# Fitting a minibinder to a helical surface

How does a small protein grip the side of a helix, where hydrophobic side chains lie between charged and polar ones? It has to cover the greasy surface while leaving each polar group a partner or access to water. That was the problem posed by this site on a polysaccharide biosynthesis domain-containing protein from Caenorhabditis.

The target sequence, possibly a single domain of that protein: MTRRRRDQFHQQKLNQQKNAIRDFANASEDIVNAGNHAKTYLRIITSGDPTAFPLHKEQTQMVAAFKKAFPNQNIEVITKEELEAMAESPKFAEFKDKFKDMVPEYKRATFVRLRADEAYGTRNSIVVPRLLFMGIEMRRNTEGVNMRLQAQIIANNATVRQE

The starting minibinder, 91 residues long: SLQSLLFNKIKKRLKEIEEIVDDLNKEEYKELVKPFGRLFSFIYDFLKDDDDEIKKKLKKVKKAFKKIKKKPDKETVKEFISLMLELLDKF

Structure prediction before any mutation:
Amino acid sequence: MTRRRRDQFHQQKLNQQKNAIRDFANASEDIVNAGNHAKTYLRIITSGDPTAFPLHKEQTQMVAAFKKAFPNQNIEVITKEELEAMAESPKFAEFKDKFKDMVPEYKRATFVRLRADEAYGTRNSIVVPRLLFMGIEMRRNTEGVNMRLQAQIIANNATVRQE
Amino acid sequence: SLQSLLFNKIKKRLKEIEEIVDDLNKEEYKELVKPFGRLFSFIYDFLKDDDDEIKKKLKKVKKAFKKIKKKPDKETVKEFISLMLELLDKF
Repeated sequence: MTRRRRDQFHQQKLNQQKNAIRDFANASEDIVNAGNHAKTYLRIITSGDPTAFPLHKEQTQMVAAFKKAFPNQNIEVITKEELEAMAESPKFAEFKDKFKDMVPEYKRATFVRLRADEAYGTRNSIVVPRLLFMGIEMRRNTEGVNMRLQAQIIANNATVRQE
Repeated sequence: SLQSLLFNKIKKRLKEIEEIVDDLNKEEYKELVKPFGRLFSFIYDFLKDDDDEIKKKLKKVKKAFKKIKKKPDKETVKEFISLMLELLDKF
């Protein structure tokens, strides 16, 4: 092994270590940011009329497109399997292509509630791309689901937050 | 699954640290304190009201993180990674 090859091997190892620490720090930040977003969003949908707070200025066309992509999807109760199928579907790929430029954070890790009548929690939270969260929650708001279930969400959240 | 994707990403990154942990220097162990703390703070808040098995594992991770804060070194970092992975493997 020449001196130059040993120096290259040593440098590759140092880069691997630096990358591993950086990559872990980024992943930790992503999950913390997803949690903070969920807390903020929960406050929004429980603090009055959820329909007063559009998730995007183009919500009307985004909701119409999302309904067209998934016309039979129940948005009051969604299984993990249904979310996975949506996220991997060609229809969601088309939805992303149409709106990714309007939503810069479209792929950001985001918690979505499986049941609309519950707050976030270990049994009612799953991470999806931001744009899938938006499709689901824009429907929940514009179809009046979050408003109708608001008292139930508040009651469930109080149970989770009791110390 | 989608939830598995995020936790798998965290588990993957933890395993990458575990793979190199014996070769880290003192400064690099210290650099891990903050991101371990951020991860632990989220996981604690997320799981603190779960069933007794999960809470028991969470307490072990909490104790391991306190050891890292006191002395960030090979032994304390390896213990935290092992206990966190054991906890996250439940999901």

Nobody measured binding here; every structure and outcome came from computation.

At the outset, the binder's first two helices lay against the target. Binder Leu14, Ile17, Pro35, Phe36 and Leu39 gathered around target Phe24, while binder Leu6, Phe7 and Phe42 met target Ile31. Each candidate was made from the best design so far, called the reference, and compared with it.

## 1. L39T/F42W

With L39T/F42W, both in the second helix, predicted binding was essentially unchanged. Binder Leu39 had rested on target Phe24, which the shorter threonine only grazed. The tryptophan traded phenylalanine's contacts with target Ile31, Gly35 and Phe111 for Val32 and a hydrogen bond to Asn36. The pose shifted, bringing binder Leu2 against target Ala38, Lys39 and Tyr120. Gains and losses may have cancelled, and the starting design remained the reference.

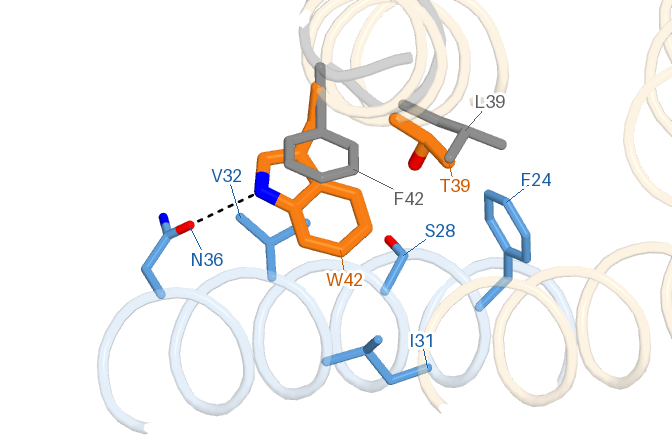
F42W and L39T near target Phe24, Ile31, Val32 and Asn36, with the old binder overlaid on the new pose, old side chains gray, new ones orange and target residues blue. These views use one predicted model apiece and draw its polar contacts as dashes; the text goes by what most predictions agree on, which may be fewer bonds.

## 2. L6A/D23V

L6A/D23V also left computed binding about level and was not kept. In the first helix, alanine retained leucine's contact with target Val127 but fell short of Ile31. In the following loop, valine still touched target Lys13, though aspartate's salt bridge to it and a backbone hydrogen bond to target Gln17 were gone. Those interactions apparently contributed little in this pose.

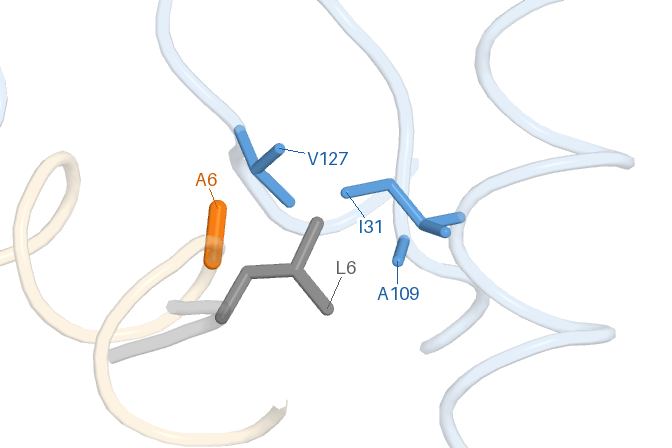
L6A beside target Ile31, Ala109 and Val127.

## 3. Q3E/F42I

The Q3E/F42I candidate was predicted to bind more weakly. Binder position 3 exchanged contact with target Ile126 for a salt bridge to Lys80. Isoleucine at 42 kept target Ile31 and Gly35 and added Val32, but lost Phe111. Binder Arg13 also lost its salt bridge to target Asp23. An aromatic ring may suit position 42 better, although either mutation could have been responsible.

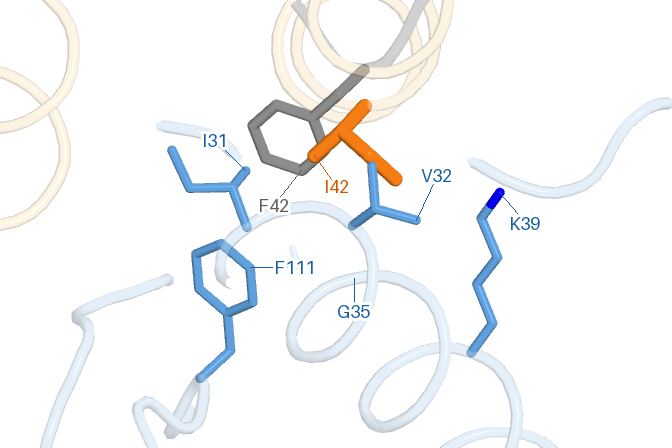
F42I among target Ile31, Val32, Gly35 and Phe111.

## 4. L2A/R38Y

L2A/R38Y was expected to reduce affinity. Near the binder's amino terminus, Leu2 had contacted target Ala87, whereas alanine only skimmed Thr122, Arg123 and Ile126. In the second helix, tyrosine preserved arginine's contact with target Val32 but, being neutral, could not replace its salt bridge to Glu29. Both losses were plausible costs.

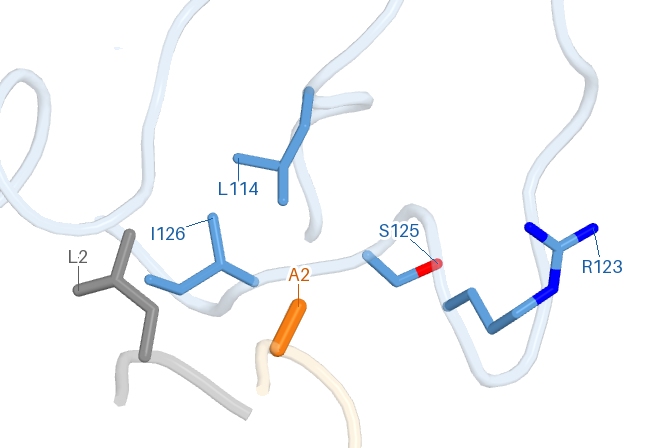
L2A near target Arg123 and Ile126, with the old binder placed on the new pose.

## 5. R13N/I20F

Computed binding went down with R13N/I20F, both in the first helix. Asparagine stayed against target Asp23 and Phe24, but replaced arginine's salt bridge to Asp23 with a hydrogen bond to its backbone. Phenylalanine kept isoleucine's contact with target Gln17 and lost Gln16. Binder Ile17 also parted from target Ile21, suggesting a poorer fit along this helix.

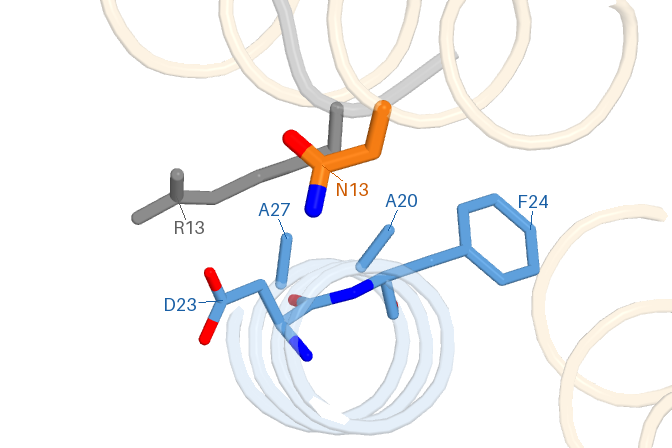
R13N alongside target Asp23, Phe24 and Ala27.

## 6. E28Q/F42Y

E28Q/F42Y was predicted to strengthen binding and became the reference. Glutamine at binder position 28 touched target Ile21 as glutamate had, without putting a charge beside that hydrophobic group. Tyrosine at 42 left target Ile31 and Phe111, lay on Val32 and Gly35, and hydrogen bonded to the Asn36 backbone, something phenylalanine's ring could not offer.

The pose shifted, seating binder Leu2 against target Ala38, Lys39 and Tyr120. Candidate 1 had made a similar move with no predicted gain, so the shift alone seemed insufficient. The added hydroxyl, the removed charge or both may have mattered.

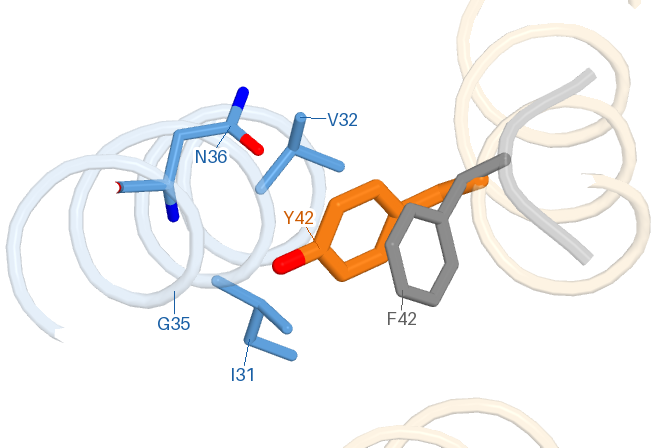
F42Y with target Ile31, Val32, Gly35 and Asn36, the old binder superimposed on the new pose.

## 7. I10V/R38Y

Against this new reference, predicted binding was much weaker with I10V/R38Y. Valine in the first helix kept target Ile31 and added Ala27. Binder Arg38 had made a salt bridge to target Glu29 and a hydrogen bond to Asn33, but tyrosine retained only the contact with Val32. R38Y had now appeared in two setbacks, which cast suspicion on it without isolating it.

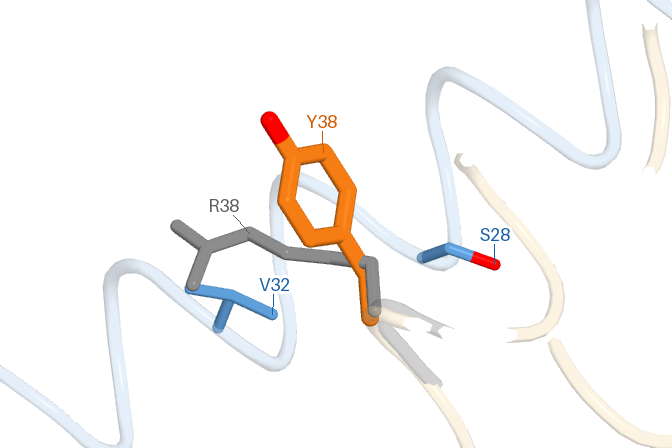
R38Y near target Ser28 and Val32, with the old binder aligned to the new pose.

## 8. L5Q/R13I/E31L/L39Y

L5Q/R13I/E31L/L39Y was expected to reduce affinity greatly. In the reference, binder Leu5 nestled among target Phe111, Gly121, Thr122 and Ser125. Binder Arg13 and Leu39 both touched target Phe24, and binder Glu31 met target Ile21. The candidate could not be placed reliably, so its contacts were unknown. Polarity at position 5 or crowding at 39 were possible explanations.

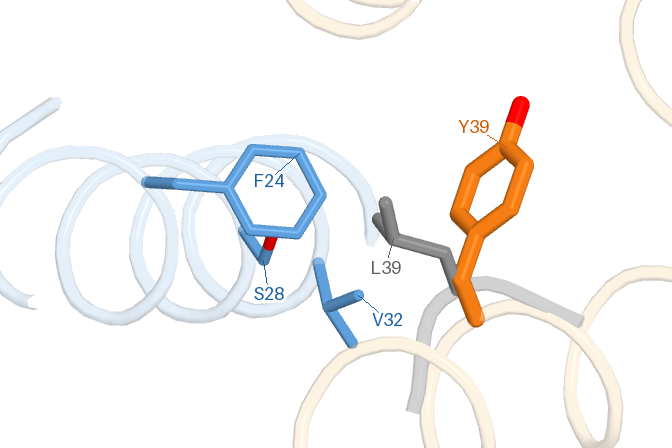
L39Y beside target Phe24, Ser28 and Val32, with the candidate laid onto the earlier design's pose.

## 9. Q28T/P35Y

Computed binding fell sharply with Q28T/P35Y. Both second-helix positions kept their target partners, Ile21 for threonine and Phe24 and Ala25 for tyrosine. Yet the binder moved, and its Leu2 left target Ala38, Lys39 and Tyr120. Replacing compact proline with a large ring may have altered how the helix sat, with consequences far from the mutation.

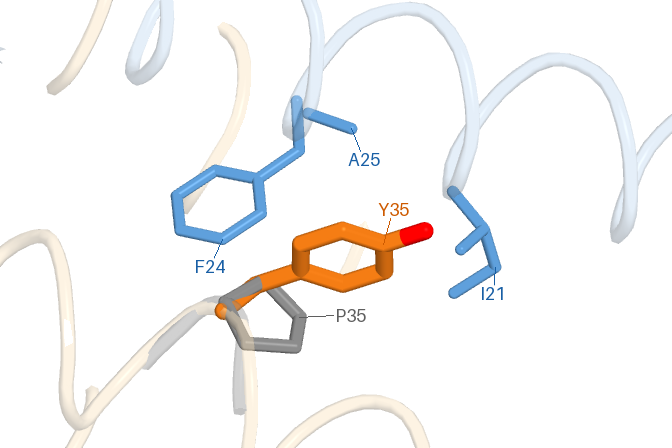
P35Y by target Ile21, Phe24 and Ala25, with the old binder overlaid on the new pose.

## 10. S1G/I17T

The S1G/I17T candidate was predicted to bind far more weakly. Binder Ser1 had hovered near the target's Tyr120 loop, whereas glycine made a backbone hydrogen bond to target Glu84, in a shifted pose that again unseated binder Leu2. Binder Ile17 had pressed against target Phe24, which threonine scarcely reached. A smaller, polar side chain probably covered that ring poorly, though the terminal change may also have contributed.

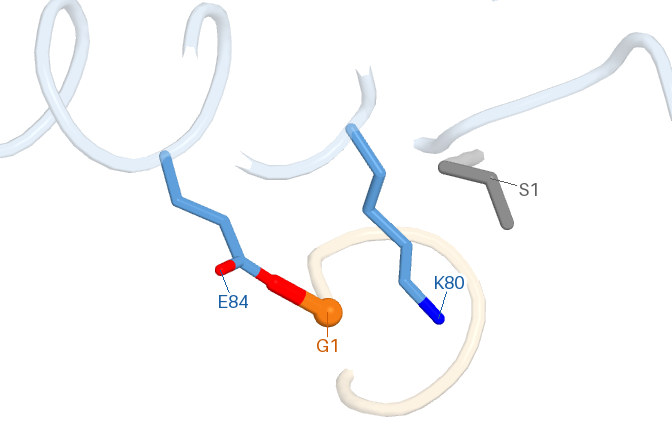
S1G near target Lys80 and Glu84, with the old binder placed on the new pose.

## 11. L2F/L5F

L2F/L5F was predicted to weaken binding substantially. Phenylalanine at binder position 2 kept target Ala38 and Tyr120, lost Lys39, and added Gly35 and Phe111. At position 5 it kept all of leucine's partners. However, hydrogen bonds vanished between binder Asn8 and target Thr122, and between binder Tyr42 and target Asn36. The larger rings may have found room at their neighbors' expense.

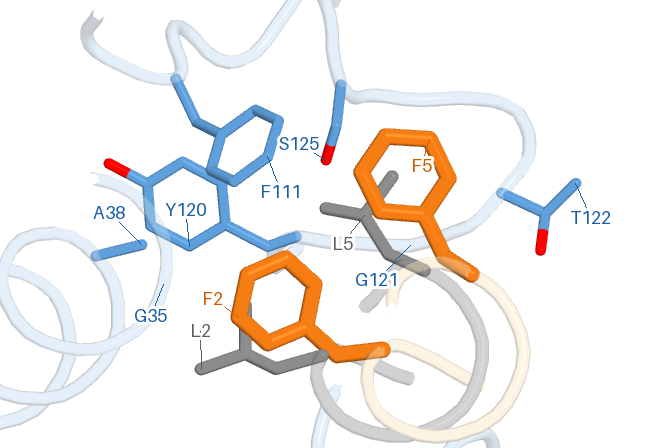
L2F and L5F amid target Ala38, Phe111, Tyr120 and Thr122.

## 12. S1A/L2I/R38D/L39K

Predicted binding was weaker with S1A/L2I/R38D/L39K. The binder adopted a different pose, its Ala1 merely brushing target Lys80 and its Ile2 leaving the Tyr120 patch for the fringes of target Ile126 and Val127. Aspartate at 38 lost arginine's contacts, perhaps repelled by target Glu29. Lysine at 39 met target Val32 in place of leucine's Phe24 and Ser28. So broad a rearrangement could not be assigned to one mutation.

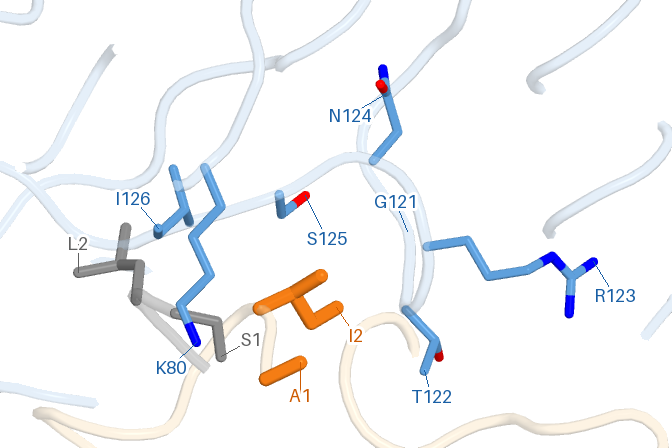
L2I and S1A near target Lys80, Thr122 and Ile126, with the old binder superimposed on the new pose.

## 13. L2W/R13L

With L2W/R13L, computed binding dropped steeply. Leucine at binder position 13 kept arginine's contacts with target Phe24 and Ala27 and added Ile31. Tryptophan at 2 left target Lys39 and reached Gly35 and Phe111, just as phenylalanine had. Meanwhile binder Leu5, Leu6 and Asn8 lost their links to target Ser125, Gly35 and Thr122, respectively. Again, bulk at position 2 seemed to disturb the surrounding fit.

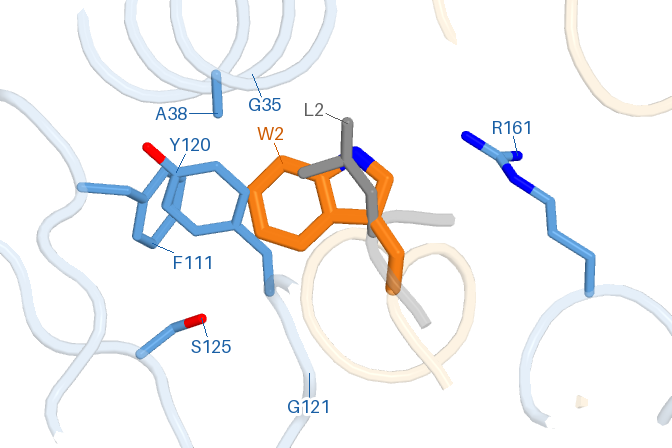
L2W among target Gly35, Ala38, Phe111 and Tyr120.

## 14. L5Y/F91E

L5Y/F91E was expected to reduce affinity markedly. Tyrosine at binder position 5 abandoned leucine's site between target Phe111 and the Thr122 loop, finding no lasting partner. At the binder's carboxyl terminus, glutamate lost phenylalanine's contact with target Arg161 and formed no salt bridge despite its opposite charge. The pose shifted, possibly because tyrosine was too large or polar for the leucine site.

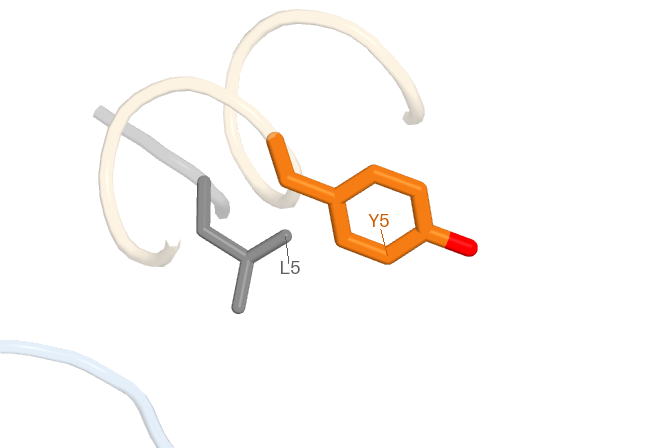
L5Y, with the old binder laid onto the new pose and no target residue near enough to draw.

## 15. S4K/R13E/F36M/E75D

The S4K/R13E/F36M/E75D candidate was predicted to bind more tightly, and all four mutations passed into the reference. Lysine at binder position 4 leaned on target Thr122, which serine had hardly reached. Glutamate at 13 kept target Phe24 and Ala27, methionine at 36 kept Phe24, and position 75, in the fourth helix, stayed out of steady contact.

Elsewhere, binder Ser1 gained target Val160 and binder Ile17 gained target Ile21, while binder Asn8 and Arg38 lost their polar bonds to the target. Better packing may have outweighed those bonds. Their loss here also suggested that they could not fully explain the earlier setbacks.

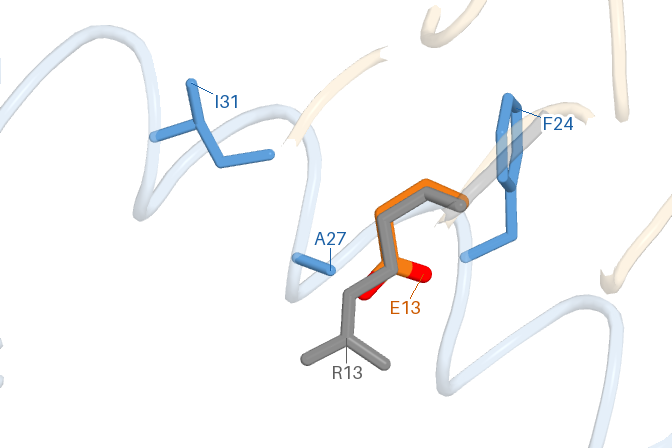
R13E beside target Phe24, Ala27 and Ile31.

## 16. K9R/P35Q

Relative to the updated reference, K9R/P35Q made predicted binding much weaker. Binder Lys9 had lain against target Ile31 and Phe111, presumably using its hydrocarbon stem, whereas arginine touched Ala27. Glutamine kept proline's contacts with target Phe24 and Ala25, but the pose shifted and binder Ser1 lost target Val160 and Glu163. As in candidate 9, removing the proline coincided with a displaced amino terminus.

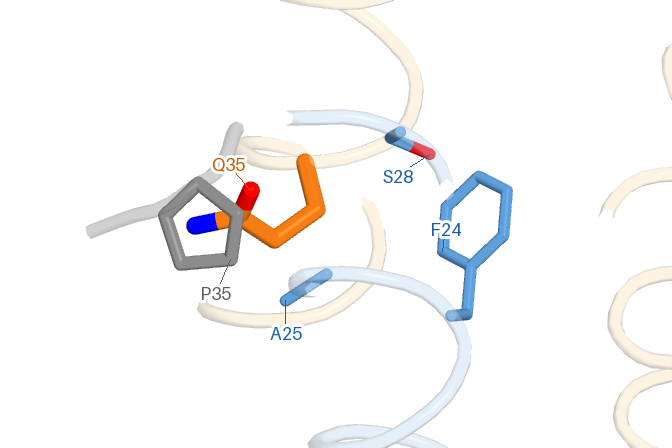
P35Q next to target Phe24, Ala25 and Ser28.

## 17. E31D/F46E

E31D/F46E made no appreciable difference to computed binding, so the reference stood. Binder position 31 remained at the margin of target Ile21. Glutamate at 46 formed a salt bridge to target Lys39, where phenylalanine had lacked a stable partner, but binder Tyr42 lost its hydrogen bond to target Asn36. One polar interaction may simply have replaced another.

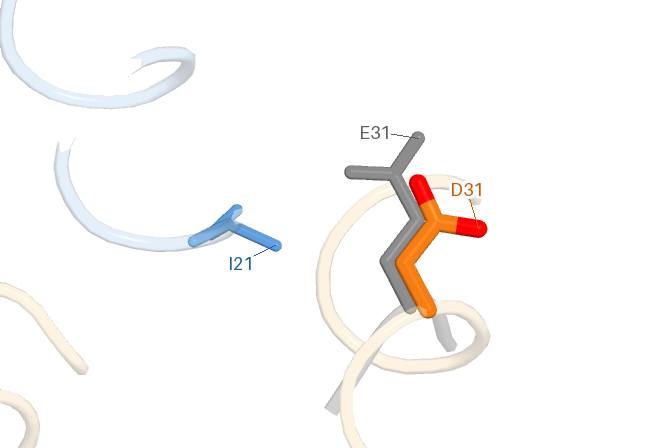
E31D near target Ile21.

## 18. I10L/L14K

I10L/L14K was predicted to weaken binding severely. In the first helix, binder Ile10 had contacted target Ile31, and binder Leu14 had contacted target Phe24. No dependable pose emerged for the candidate. Placing a charge in the hydrophobic cluster around Phe24 was a likely cost, although the altered branching at position 10 could not be excluded.

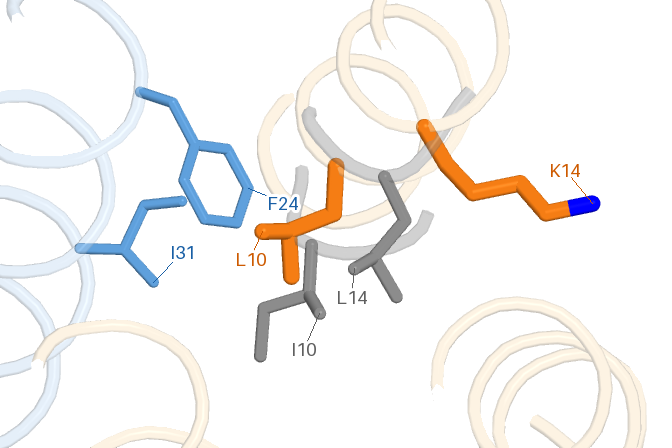
I10L and L14K by target Phe24 and Ile31, with the candidate overlaid on the earlier design's pose.

## The resulting design

The best design overall was candidate 15, which carried S4K/R13E/E28Q/F36M/F42Y/E75D and was predicted to bind far more tightly than the start.

Its sequence: SLQKLLFNKIKKELKEIEEIVDDLNKEQYKELVKPMGRLFSYIYDFLKDDDDEIKKKLKKVKKAFKKIKKKPDKDTVKEFISLMLELLDKF

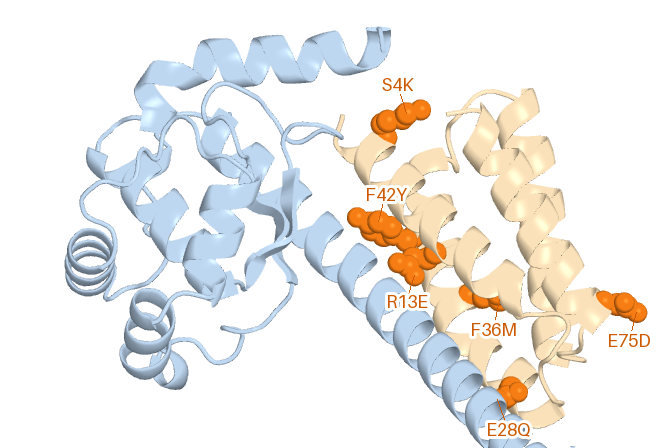
The whole final complex, with the target pale blue, the binder pale orange and side chains that differ from the start as orange spheres.

What did this target want from a binder? Since mutations always came in groups, the preferences were inferences. The predictions favored hydrophobic cover for target Ile21 and Phe24, supplied by binder Leu14, Ile17, Leu32, Pro35, Met36 and Leu39, with binder Lys9 and Ile10 over target Ile31. They favored leucines at binder positions 2 and 5, by the target's Tyr120 loop, and tyrosine at 42, combining ring contact with a hydrogen bond to the target backbone. Arginine remained the preferred residue at binder position 38, while position 13 accommodated a long side chain of either charge.

The predictions disfavored candidates with aromatic bulk at binder positions 2 or 5, a charged or polar residue at 14 or 17, or a replacement for Pro35. Individual salt bridges appeared to matter less than side chains of the size and character that kept both helices seated.